Biochemist: The target is a thioredoxin, a thiol reductase from Nocardia arthritidis. Its sequence is: MSDLCPVRRWQPDRGWETDMALKSVTNQSFDFDVLASDMPVAVHFYADWSEPCTRIGPILEAIARDYGDQLGVVRLNIDQNPATAKKYGVVDVPTINVYRGGEVVKTIVGAKPKAAIERELSPFIDLP

The starting binder is an antibody Fv, numbered sequentially along each chain: VH: QVQLQESGPGLVAPSQSLSITCTVSGFSLTSRSINWVRQPPGKGLEWLGMIGRKGKTAYNSALKSRLSISKDNSKSQVFLKMNSLHTDDTARYYCARDQLWLIGYWGQGTTLTVSS VL: DIVLTQSPASLSASVGETVTITCRASGNINNNLAWYQQKQGKSPQLLVYSASFLADGVPSRFSGSGSGTQYSLKINSLQPEDFGSYYCQHNSLYPYTFGGGTKLEIK

The two are predicted to dock like this:
Amino acid sequence: MSDLCPVRRWQPDRGWETDMALKSVTNQSFDFDVLASDMPVAVHFYADWSEPCTRIGPILEAIARDYGDQLGVVRLNIDQNPATAKKYGVVDVPTINVYRGGEVVKTIVGAKPKAAIERELSPFIDLP
Amino acid sequence: QVQLQESGPGLVAPSQSLSITCTVSGFSLTSRSINWVRQPPGKGLEWLGMIGRKGKTAYNSALKSRLSISKDNSKSQVFLKMNSLHTDDTARYYCARDQLWLIGYWGQGTTLTVSS
Amino acid sequence: DIVLTQSPASLSASVGETVTITCRASGNINNNLAWYQQKQGKSPQLLVYSASFLADGVPSRFSGSGSGTQYSLKINSLQPEDFGSYYCQHNSLYPYTFGGGTKLEIK
């Protein structure tokens, strides 16, 4: 409970303050930035109305910082990019899909502790 | 420490070709993408293209027919080639490394002058 | 291609003033916007990424904001070292593009 992300305040024009440091991908950029990527890419499917997404953001930002040479980490707003969300059957947020070679190779549904997310992503990051 | 250093011919005649080499150190070209950016004298920055860690490329739309980016991972070198030079291609040319999908580490740049 | 329009093209201000530079995109870039500072004769330096996050070592008097197609860089309490040129740049999709730049001069 006390180890959760800092409390975020609702913004009337933007929902929760879910602006993460991660690059945003869209319906238009998904093929090049994710599917055609020359490394595996974890995509955080999120929505501004989802409070659990604010807990996942800092975890993914840390993973991107620490392992960005092995695993790309990006985000996709499902309300602004419904075609991509629908294509991959994303109905619950947060959802993390890992793409490799243009295909989903891992799906993590729901808010999970940092250790659980790291364990799920460990096949894609080689610890030194 | 991360370093990028550009080297090129300095002066080239119109209609000829350019080759600029970016030599990197402090990281592997197999782990990071390299971008090329130029700046004509007294003017703004112009993105030219990139090469990814496994060789995927993307180019400036207006220049795509004249540009080629390649690399040699074992030599830690990235190459920018441009054909059919015009005087408008006079600029300082930078190579830069991506950081979190952003152009974060820049070389000092090398000046190319295209004149007869 | 996404076109970035910066304004103003040039700006004069005194040390201690607060200034705002704007960047308008021709299409939604989803906060995929960076700001660069370039001092005379030097390479550009990353200031802000993802619209609002400061790069390492950047003083807190710099702040970025915006969403969709409208973005701003704000510099509070200008210091002598802040004078130079500023560029926005998007990384929403290839090709990347820069704004035309804003030259910030001492008044």
């Amino acid at each position: 409970m006390s180890d959760l992300c800092p409390v975020r305040r609702w913004q009337p024009d933007r929902g929760w303050e879910t602006d993460m440091a991660l690059k945003s991908v869209t319906n238009q950029s998904f093929d090049f930035d994710v599917l055609a990527s020359d490394m595996p890419v974890a995509v955080h499917f999120y929505a501004d109305w989802s409070e659990p997404c604010t807990r996942i953001g800092p975890i993914l930002e840390a993973i991107a910082r620490d392992y960005g040479d092995q695993l790309g980490v990006v985000r996709l707003n499902i309300d602004q990019n419904p075609a991509t969300a629908k294509k991959y059957g994303v109905v619950d947020v947060p959802t993390i899909n890992v793409y490799r070679g243009g295909e989903v190779v891992k799906t993590i549904v729901g808010a999970k502790p940092k250790a659980a997310i790291e364990r799920e992503l460990s096949p894609f990051i080689d610890l030194p | 420490q991360v370093q990028l250093q550009e080297s090129g011919p300095g002066l080239v005649a119109p209609s000829q070709s350019l080759s600029i080499t970016c030599t990197v150190s402090g990281f592997s070209l197999t782990s990071r993408s390299i971008n090329w950016v130029r700046q004509p004298p007294g003017k703004g920055l112009e993105w030219l293209g990139m090469i990814g860690r496994k060789g995927k490329t993307a180019y400036n739309s207006a220049l795509k027919s004249r540009l080629s980016i390649s690399k040699d991972n074992s030599k830690s070198q990235v190459f920018l080639k441009m054909n059919s030079l015009h005087t408008d291609d006079t600029a300082r040319y930078y190579c830069a490394r991506d950081q979190l999908w952003l152009i974060g580490y820049w070389g000092q740049g090398t000046t190319l002058t295209v004149s007869s | 291609d996404i076109v970035l329009t910066q304004s103003p093209a040039s700006l004069s201000a005194s040390v201690g003033e607060t200034v705002t530079i704007t960047c308008r995109a021709s299409g939604n870039i989803n906060n995929n916007l960076a700001w660069y500072q370039q001092k005379q004769g030097k390479s550009p330096q990353l200031l802000v990424y993802s619209a609002s996050f400061l790069a390492d070592g950047v003083p807190s008097r710099f702040s970025g904001s915006g969403s969709g197609t409208q973005y701003s860089l704000k510099i509070n309490s200008l210091q002598p070292e802040d004078f130079g040129s500023y560029y926005c740049q998007h990384n929403s999709l290839y090709p990347y593009t820069f704004g035309g730049g804003t030259k910030l001069e001492i008044k």

Where does it sit on the target?

Structural biologist: On a site made mostly of loops, with some helix and strand. All structures and binding outcomes here are computed, not measured. VL lies along target D19 to S24 and reaches target F32. The VH CDR-H2 loop meets target F32, A36, D38 and M39, while CDR-H3 touches target K23, A64, G72 and V74.

Biochemist: Is the first trial, VL N31→Y/N91→Q, a gain, a loss or neutral for binding?

Structural biologist: A large predicted loss. VL N31 only grazes target R75, and VL N91 bonds to target K23 through its own backbone, which glutamine could also do. The variant has no reliable placement on the target, and these contacts don't explain why.

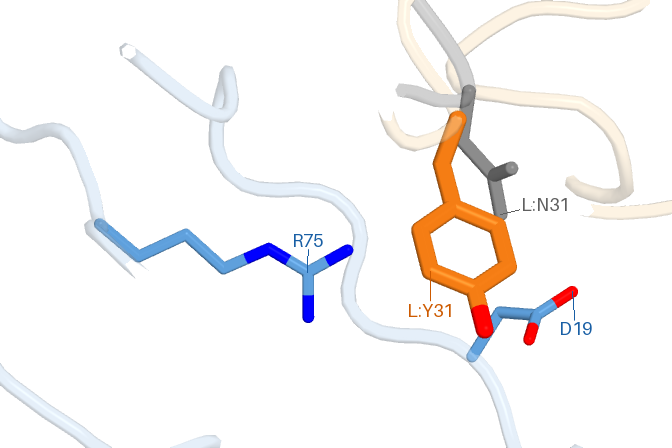
VL N31→Y is shown with the old side chain in gray, the new one in orange, and target D19 and R75 in blue. Only one of the repeated predictions is pictured each time, with dashes for its possible hydrogen bonds; only those that persist from model to model count as bonds in the text.

Biochemist: Is the VH Q99→L/W101→Y variant a stronger binder?

Structural biologist: Yes, it is predicted to be stronger. Neither glutamine nor leucine at VH 99 makes a lasting contact. VH W101 rests against target K23, G72 and V74, and tyrosine keeps K23 and V74. A smaller, more polar ring may suit a patch that mixes lysine and valine, but neither substitution is tested alone. Both carry forward in the best design so far.

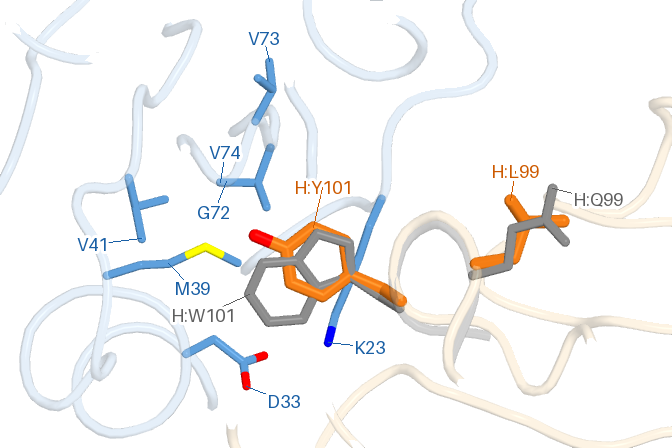
VH Q99→L/W101→Y is shown with target K23, D33, M39, V41 and G72 to V74.

Biochemist: Is VL N31→S/L93→W an upgrade on that?

Structural biologist: No, a steep downgrade in the predictions, with no dependable binding position. Beforehand, VL N31 brushes target R14 and VL L93, in CDR-L3, lies against target Q28. Tryptophan may be too bulky there, though the serine could also contribute.

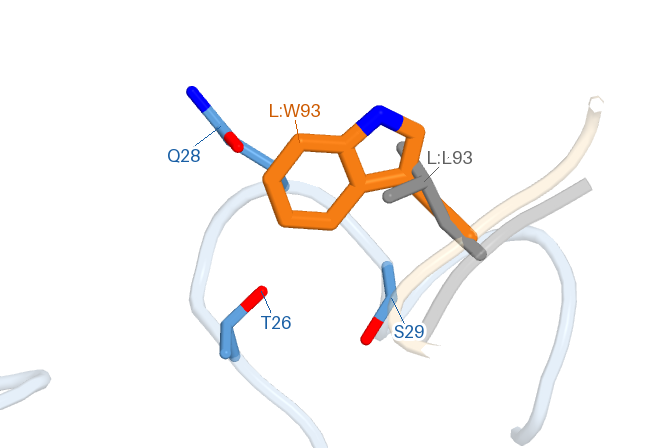
VL L93→W is shown with target T26, Q28 and S29.

Biochemist: Does VL N32→L/Y94→R bind more tightly or more loosely than the best design so far?

Structural biologist: Far more loosely, as modelled, and no clear complex emerges. VL N32, in CDR-L1, hydrogen-bonds to the backbone of target S24, which a leucine side chain cannot do. VL Y94 leans on target F32, and arginine replaces that aromatic partner with a charge. Either change could be costly.

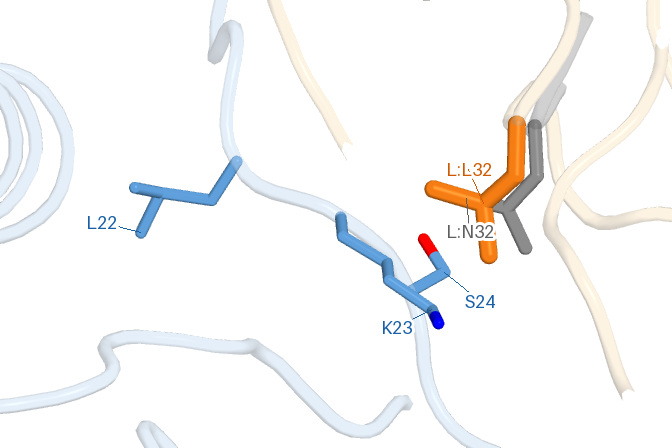
VL N32→L is overlaid on the earlier design's pose, with target L22, K23 and S24.

Biochemist: Is binding gained or reduced with VL N32→G/F53→L?

Structural biologist: Predicted binding is sharply reduced, and the Fv's position becomes uncertain. Glycine removes the amide that bonds to target S24. In CDR-L2, leucine replaces the flat VL F53 ring that spreads over target D19, M20 and A21. The pair probably loosens two holds on the same loop.

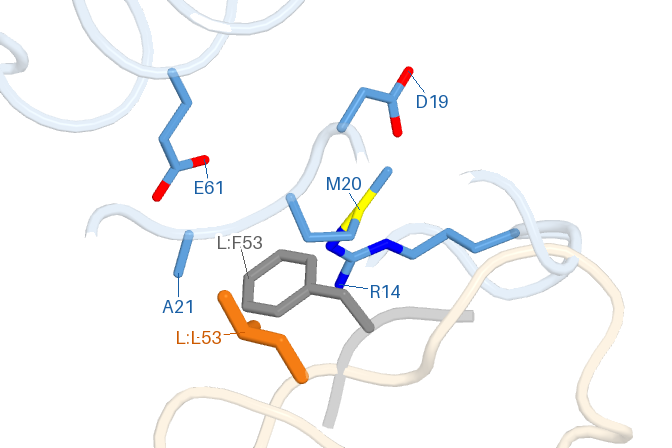
VL F53→L is shown with target R14, D19, M20, A21 and E61.

Biochemist: Does VL N28→L/S92→L make it a weaker binder?

Structural biologist: Yes, it is expected to be much weaker, with no convincing fit. VL N28 has no stable contact, and VL S92 only skims target K23, S29 and D33, so lost contacts explain little. Leucine at VL 92 may crowd those polar neighbours.

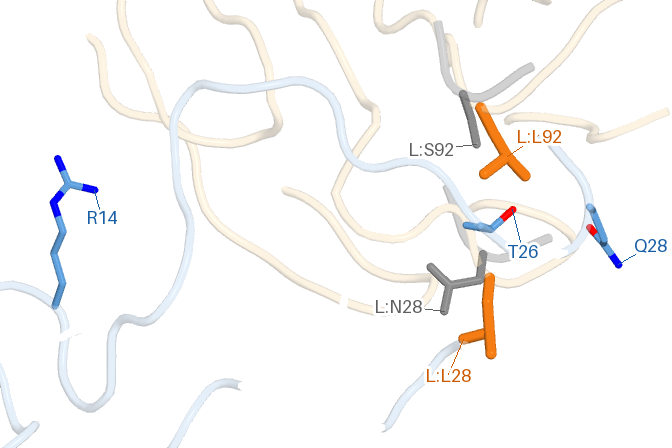
VL N28→L/S92→L is shown with target R14, T26 and Q28.

Biochemist: How would you label VH K54→H/A58→Y: gain, loss or neutral?

Structural biologist: A heavy computed loss, leaving the binding position unresolved. VH K54 lies against target D38 and bonds to it through its own backbone, while VH A58 just reaches target F32. Histidine gives up most of the positive charge beside an aspartate, and tyrosine adds considerable bulk. This trial can't separate those effects.

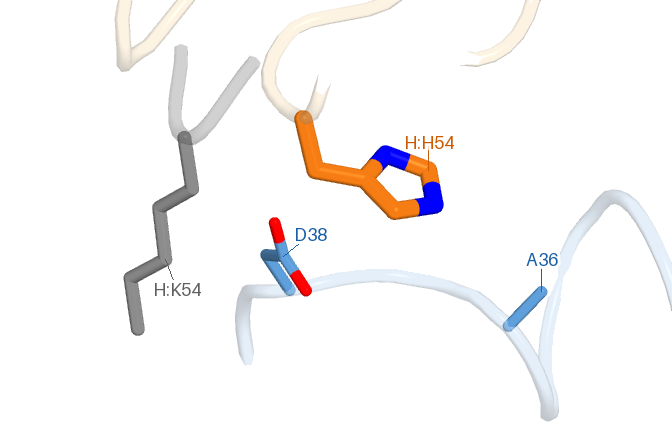
VH K54→H is shown with target A36 and D38.

Biochemist: Does VH K54→M/VL N91→D give a stronger binder?

Structural biologist: No, a far weaker one by prediction, without a trustworthy complex. Methionine keeps a long side chain at VH 54 but removes the charge next to target D38. Aspartate at VL 91 could in principle keep the backbone bond to target K23, so any harm it does may come from introducing a charge within the interface.

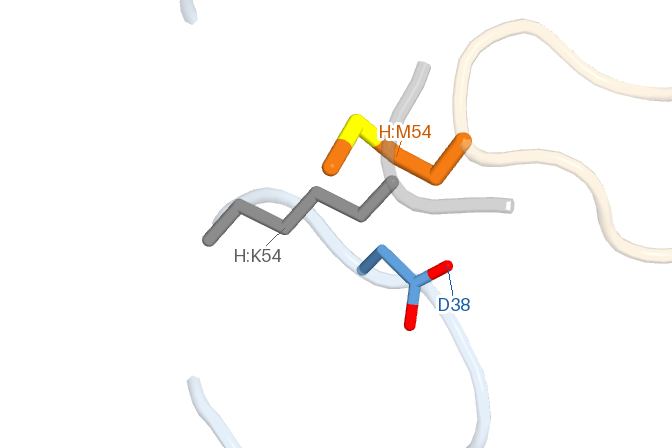
VH K54→M is shown with target D38.

Biochemist: Would VL Y49→F/Y96→S be an upgrade?

Structural biologist: No, it is modelled as a major downgrade, with no settled orientation. VL Y49, a framework residue, sits against target A21, and VL Y96 lightly touches target K23. The first loses only a hydroxyl and the second a whole ring. Tyrosine at VL 96 may help support the neighbouring loops, but the target contacts alone don't account for so large a drop.

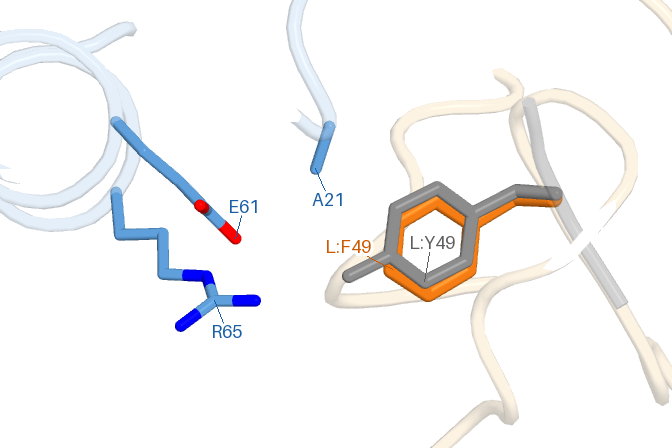
VL Y49→F is overlaid on the earlier design's pose, with target A21, E61 and R65.

Biochemist: Is binding tighter or looser with VH Y101→G/VL Y49→L?

Structural biologist: Much looser, the prediction says, and the Fv can't be placed with confidence. Glycine strips away the ring covering target K23 and V74 and may make CDR-H3 floppier. Leucine replaces the ring against target A21. Losing either aromatic surface could matter.

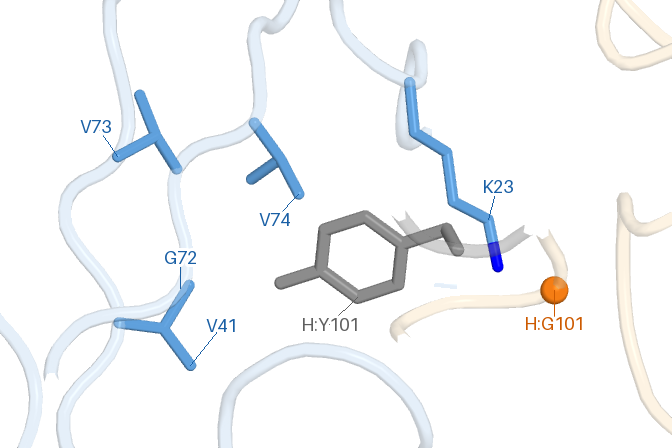
VH Y101→G is shown with target K23, V41 and G72 to V74.

Biochemist: With VH L100→N/VL S50→V, is binding gained or reduced?

Structural biologist: Gained, as computed. VH L100 rests on target A64 and R65, whereas asparagine hydrogen-bonds to the backbone of target V73, in a strand. Valine at VL 50 gives up serine's bond to the backbone of target A21 but still nestles against that small nonpolar residue.

The Fv also shifts. VH R32 gains a salt bridge with target D69, VH L99 meets target G68, and VH Y101 bonds to the backbone of target D33. The benefit may come from this reseating as a whole. Both substitutions join the best design so far.

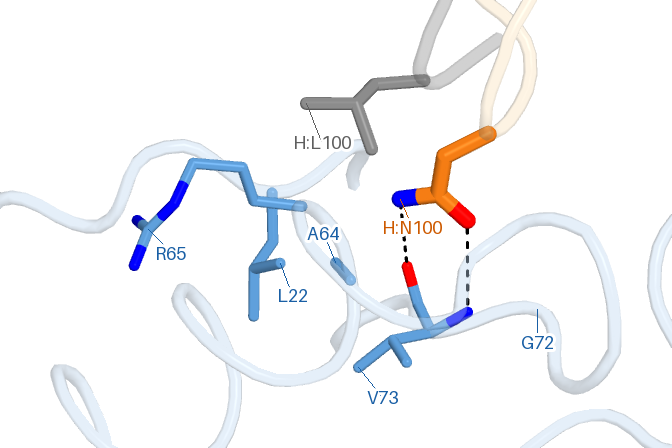
VH L100→N is shown with target L22, A64, R65, G72 and V73.

Biochemist: Does VL V50→S/S92→K weaken that design?

Structural biologist: Yes, predicted binding is far weaker. Serine at VL 50 restores the bond to the backbone of target A21. Lysine at VL 92 trades faint contacts for packing against target T26 and a hydrogen bond to target Q28. These added contacts don't explain the decline. Both leucine and lysine at VL 92 accompany large losses, which suggests a preference for a small residue, although neither is tried alone.

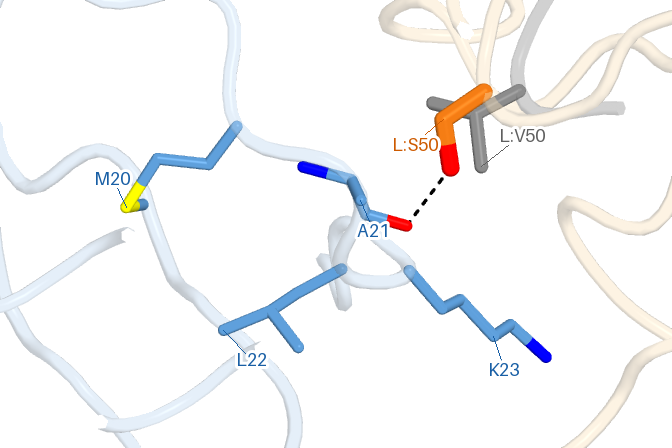
VL V50→S is shown with target M20, A21, L22 and K23.

Biochemist: Gain, loss or neutral for VL N32→R/F53→L?

Structural biologist: A large modelled loss, with no well-defined complex. Arginine can donate hydrogen bonds but may be too long to reproduce asparagine's bond to the backbone of target S24. The ring over target D19 to A21 is again removed as well, so the cause remains ambiguous.

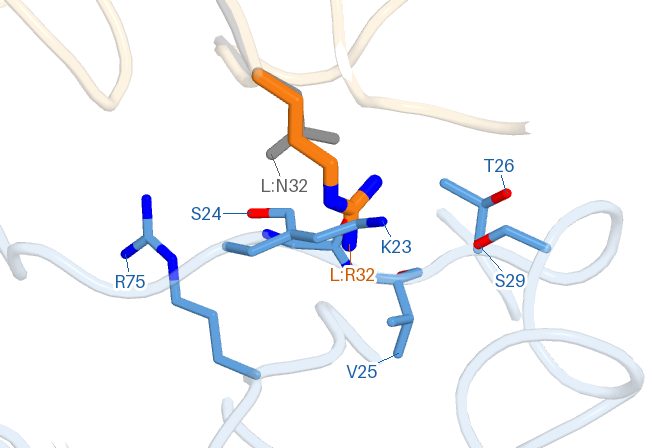
VL N32→R is overlaid on the earlier design's pose, with target K23 to T26, S29 and R75.

Biochemist: Is VH T30→R/A58→V a stronger binder?

Structural biologist: Yes, stronger in the predictions. Neither residue at VH 30 keeps contact with the target. At VH 58, valine packs against target F32, which alanine hardly reaches, so a modest nonpolar extension plausibly fills a gap that tyrosine may overfill. Elsewhere, VH R53 gains a bond to the backbone of target D38 and VH L99 meets target M20, while VH K56 loses its bond to the backbone of target F32. The credit belongs to the pair, and both carry forward.

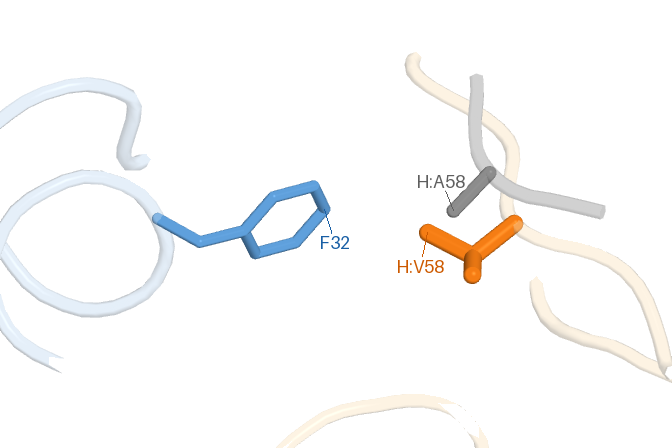
VH A58→V is shown with target F32.

Biochemist: Is VH G55→F/L99→F an upgrade?

Structural biologist: No, more of a sidegrade, with about the same expected binding. VH 55 only grazes target D38 either way. Phenylalanine at VH 99 keeps target M20 and adds A64, R65 and G68, but the broader contact brings no clear benefit. Neither substitution is kept.

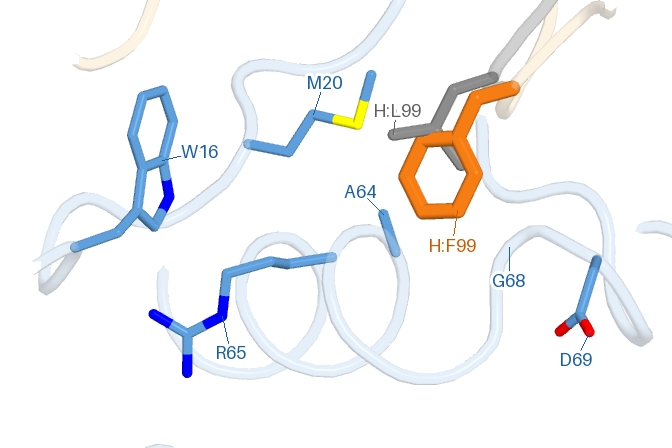
VH L99→F is shown with target W16, M20, A64, R65, G68 and D69.

Biochemist: Does VH K54→L/VL L93→G bind more tightly or more loosely than the best design so far?

Structural biologist: More loosely, by prediction. Leucine at VH 54 still touches target D38 and bonds to it through its own backbone, but loses lysine's charge and its bond to the D38 backbone. Glycine at VL 93 gives up the packing against target Q28 and only brushes target K23 and D33. Either loss could explain the result.

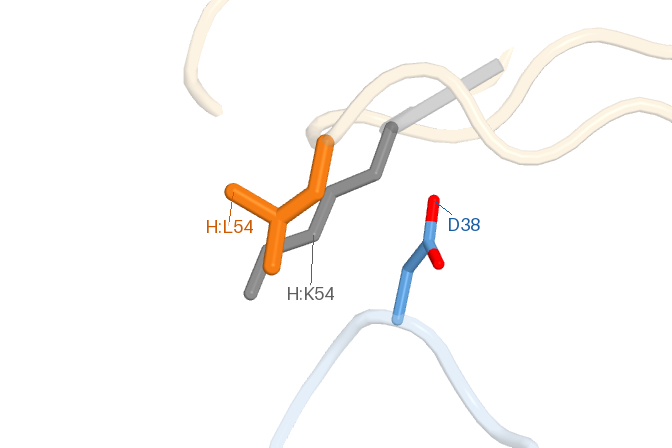
VH K54→L is shown with target D38.

Biochemist: Which design is best overall?

Structural biologist: The one carrying VH T30→R/A58→V/Q99→L/L100→N/W101→Y and VL S50→V. It is predicted to bind far better than the start, with a confidently modelled interface. Its sequence is: VH: QVQLQESGPGLVAPSQSLSITCTVSGFSLRSRSINWVRQPPGKGLEWLGMIGRKGKTVYNSALKSRLSISKDNSKSQVFLKMNSLHTDDTARYYCARDLNYLIGYWGQGTTLTVSS VL: DIVLTQSPASLSASVGETVTITCRASGNINNNLAWYQQKQGKSPQLLVYVASFLADGVPSRFSGSGSGTQYSLKINSLQPEDFGSYYCQHNSLYPYTFGGGTKLEIK

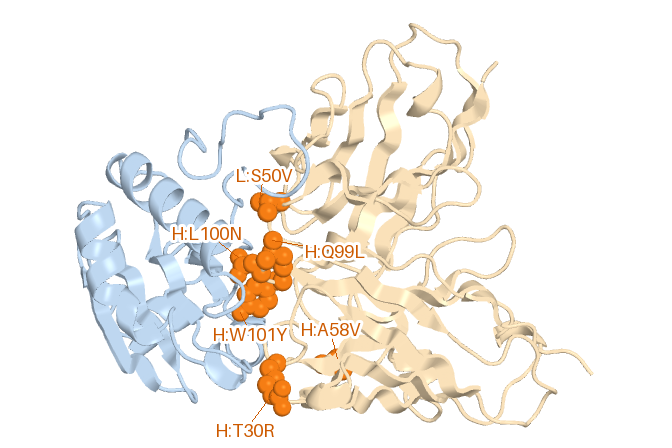
The final complex is shown with the target in pale blue, the binder in pale orange and side chains that differ from the start as orange spheres.

Biochemist: What does this target want from a binder?

Structural biologist: The predictions favor hydrogen bonds to its exposed backbone, surrounded by well-fitted packing. In VH, that means asparagine at 100 for target V73, tyrosine at 101 for target K23, D33 and V74, and a compact nonpolar residue at 58 for target F32. Basic residues at VH 53 and 54 engage target D38, and either leucine or phenylalanine at VH 99 covers target M20.

In VL, they favor asparagine at 32 for target S24, aromatics at 49 and 53 with valine at 50 around target A21, leucine at 93 against target Q28, and tyrosine at 94 against target F32. In the final complex, VH L102 and VL L46, Y49, A55 and D56 also gather around target W16.

They disfavor removing the contacting rings, replacing VL N32 or VH K54, and enlarging VL S92, and they don't reward extra contacts automatically. Because every substitution comes paired with another, each preference for a single position remains an inference.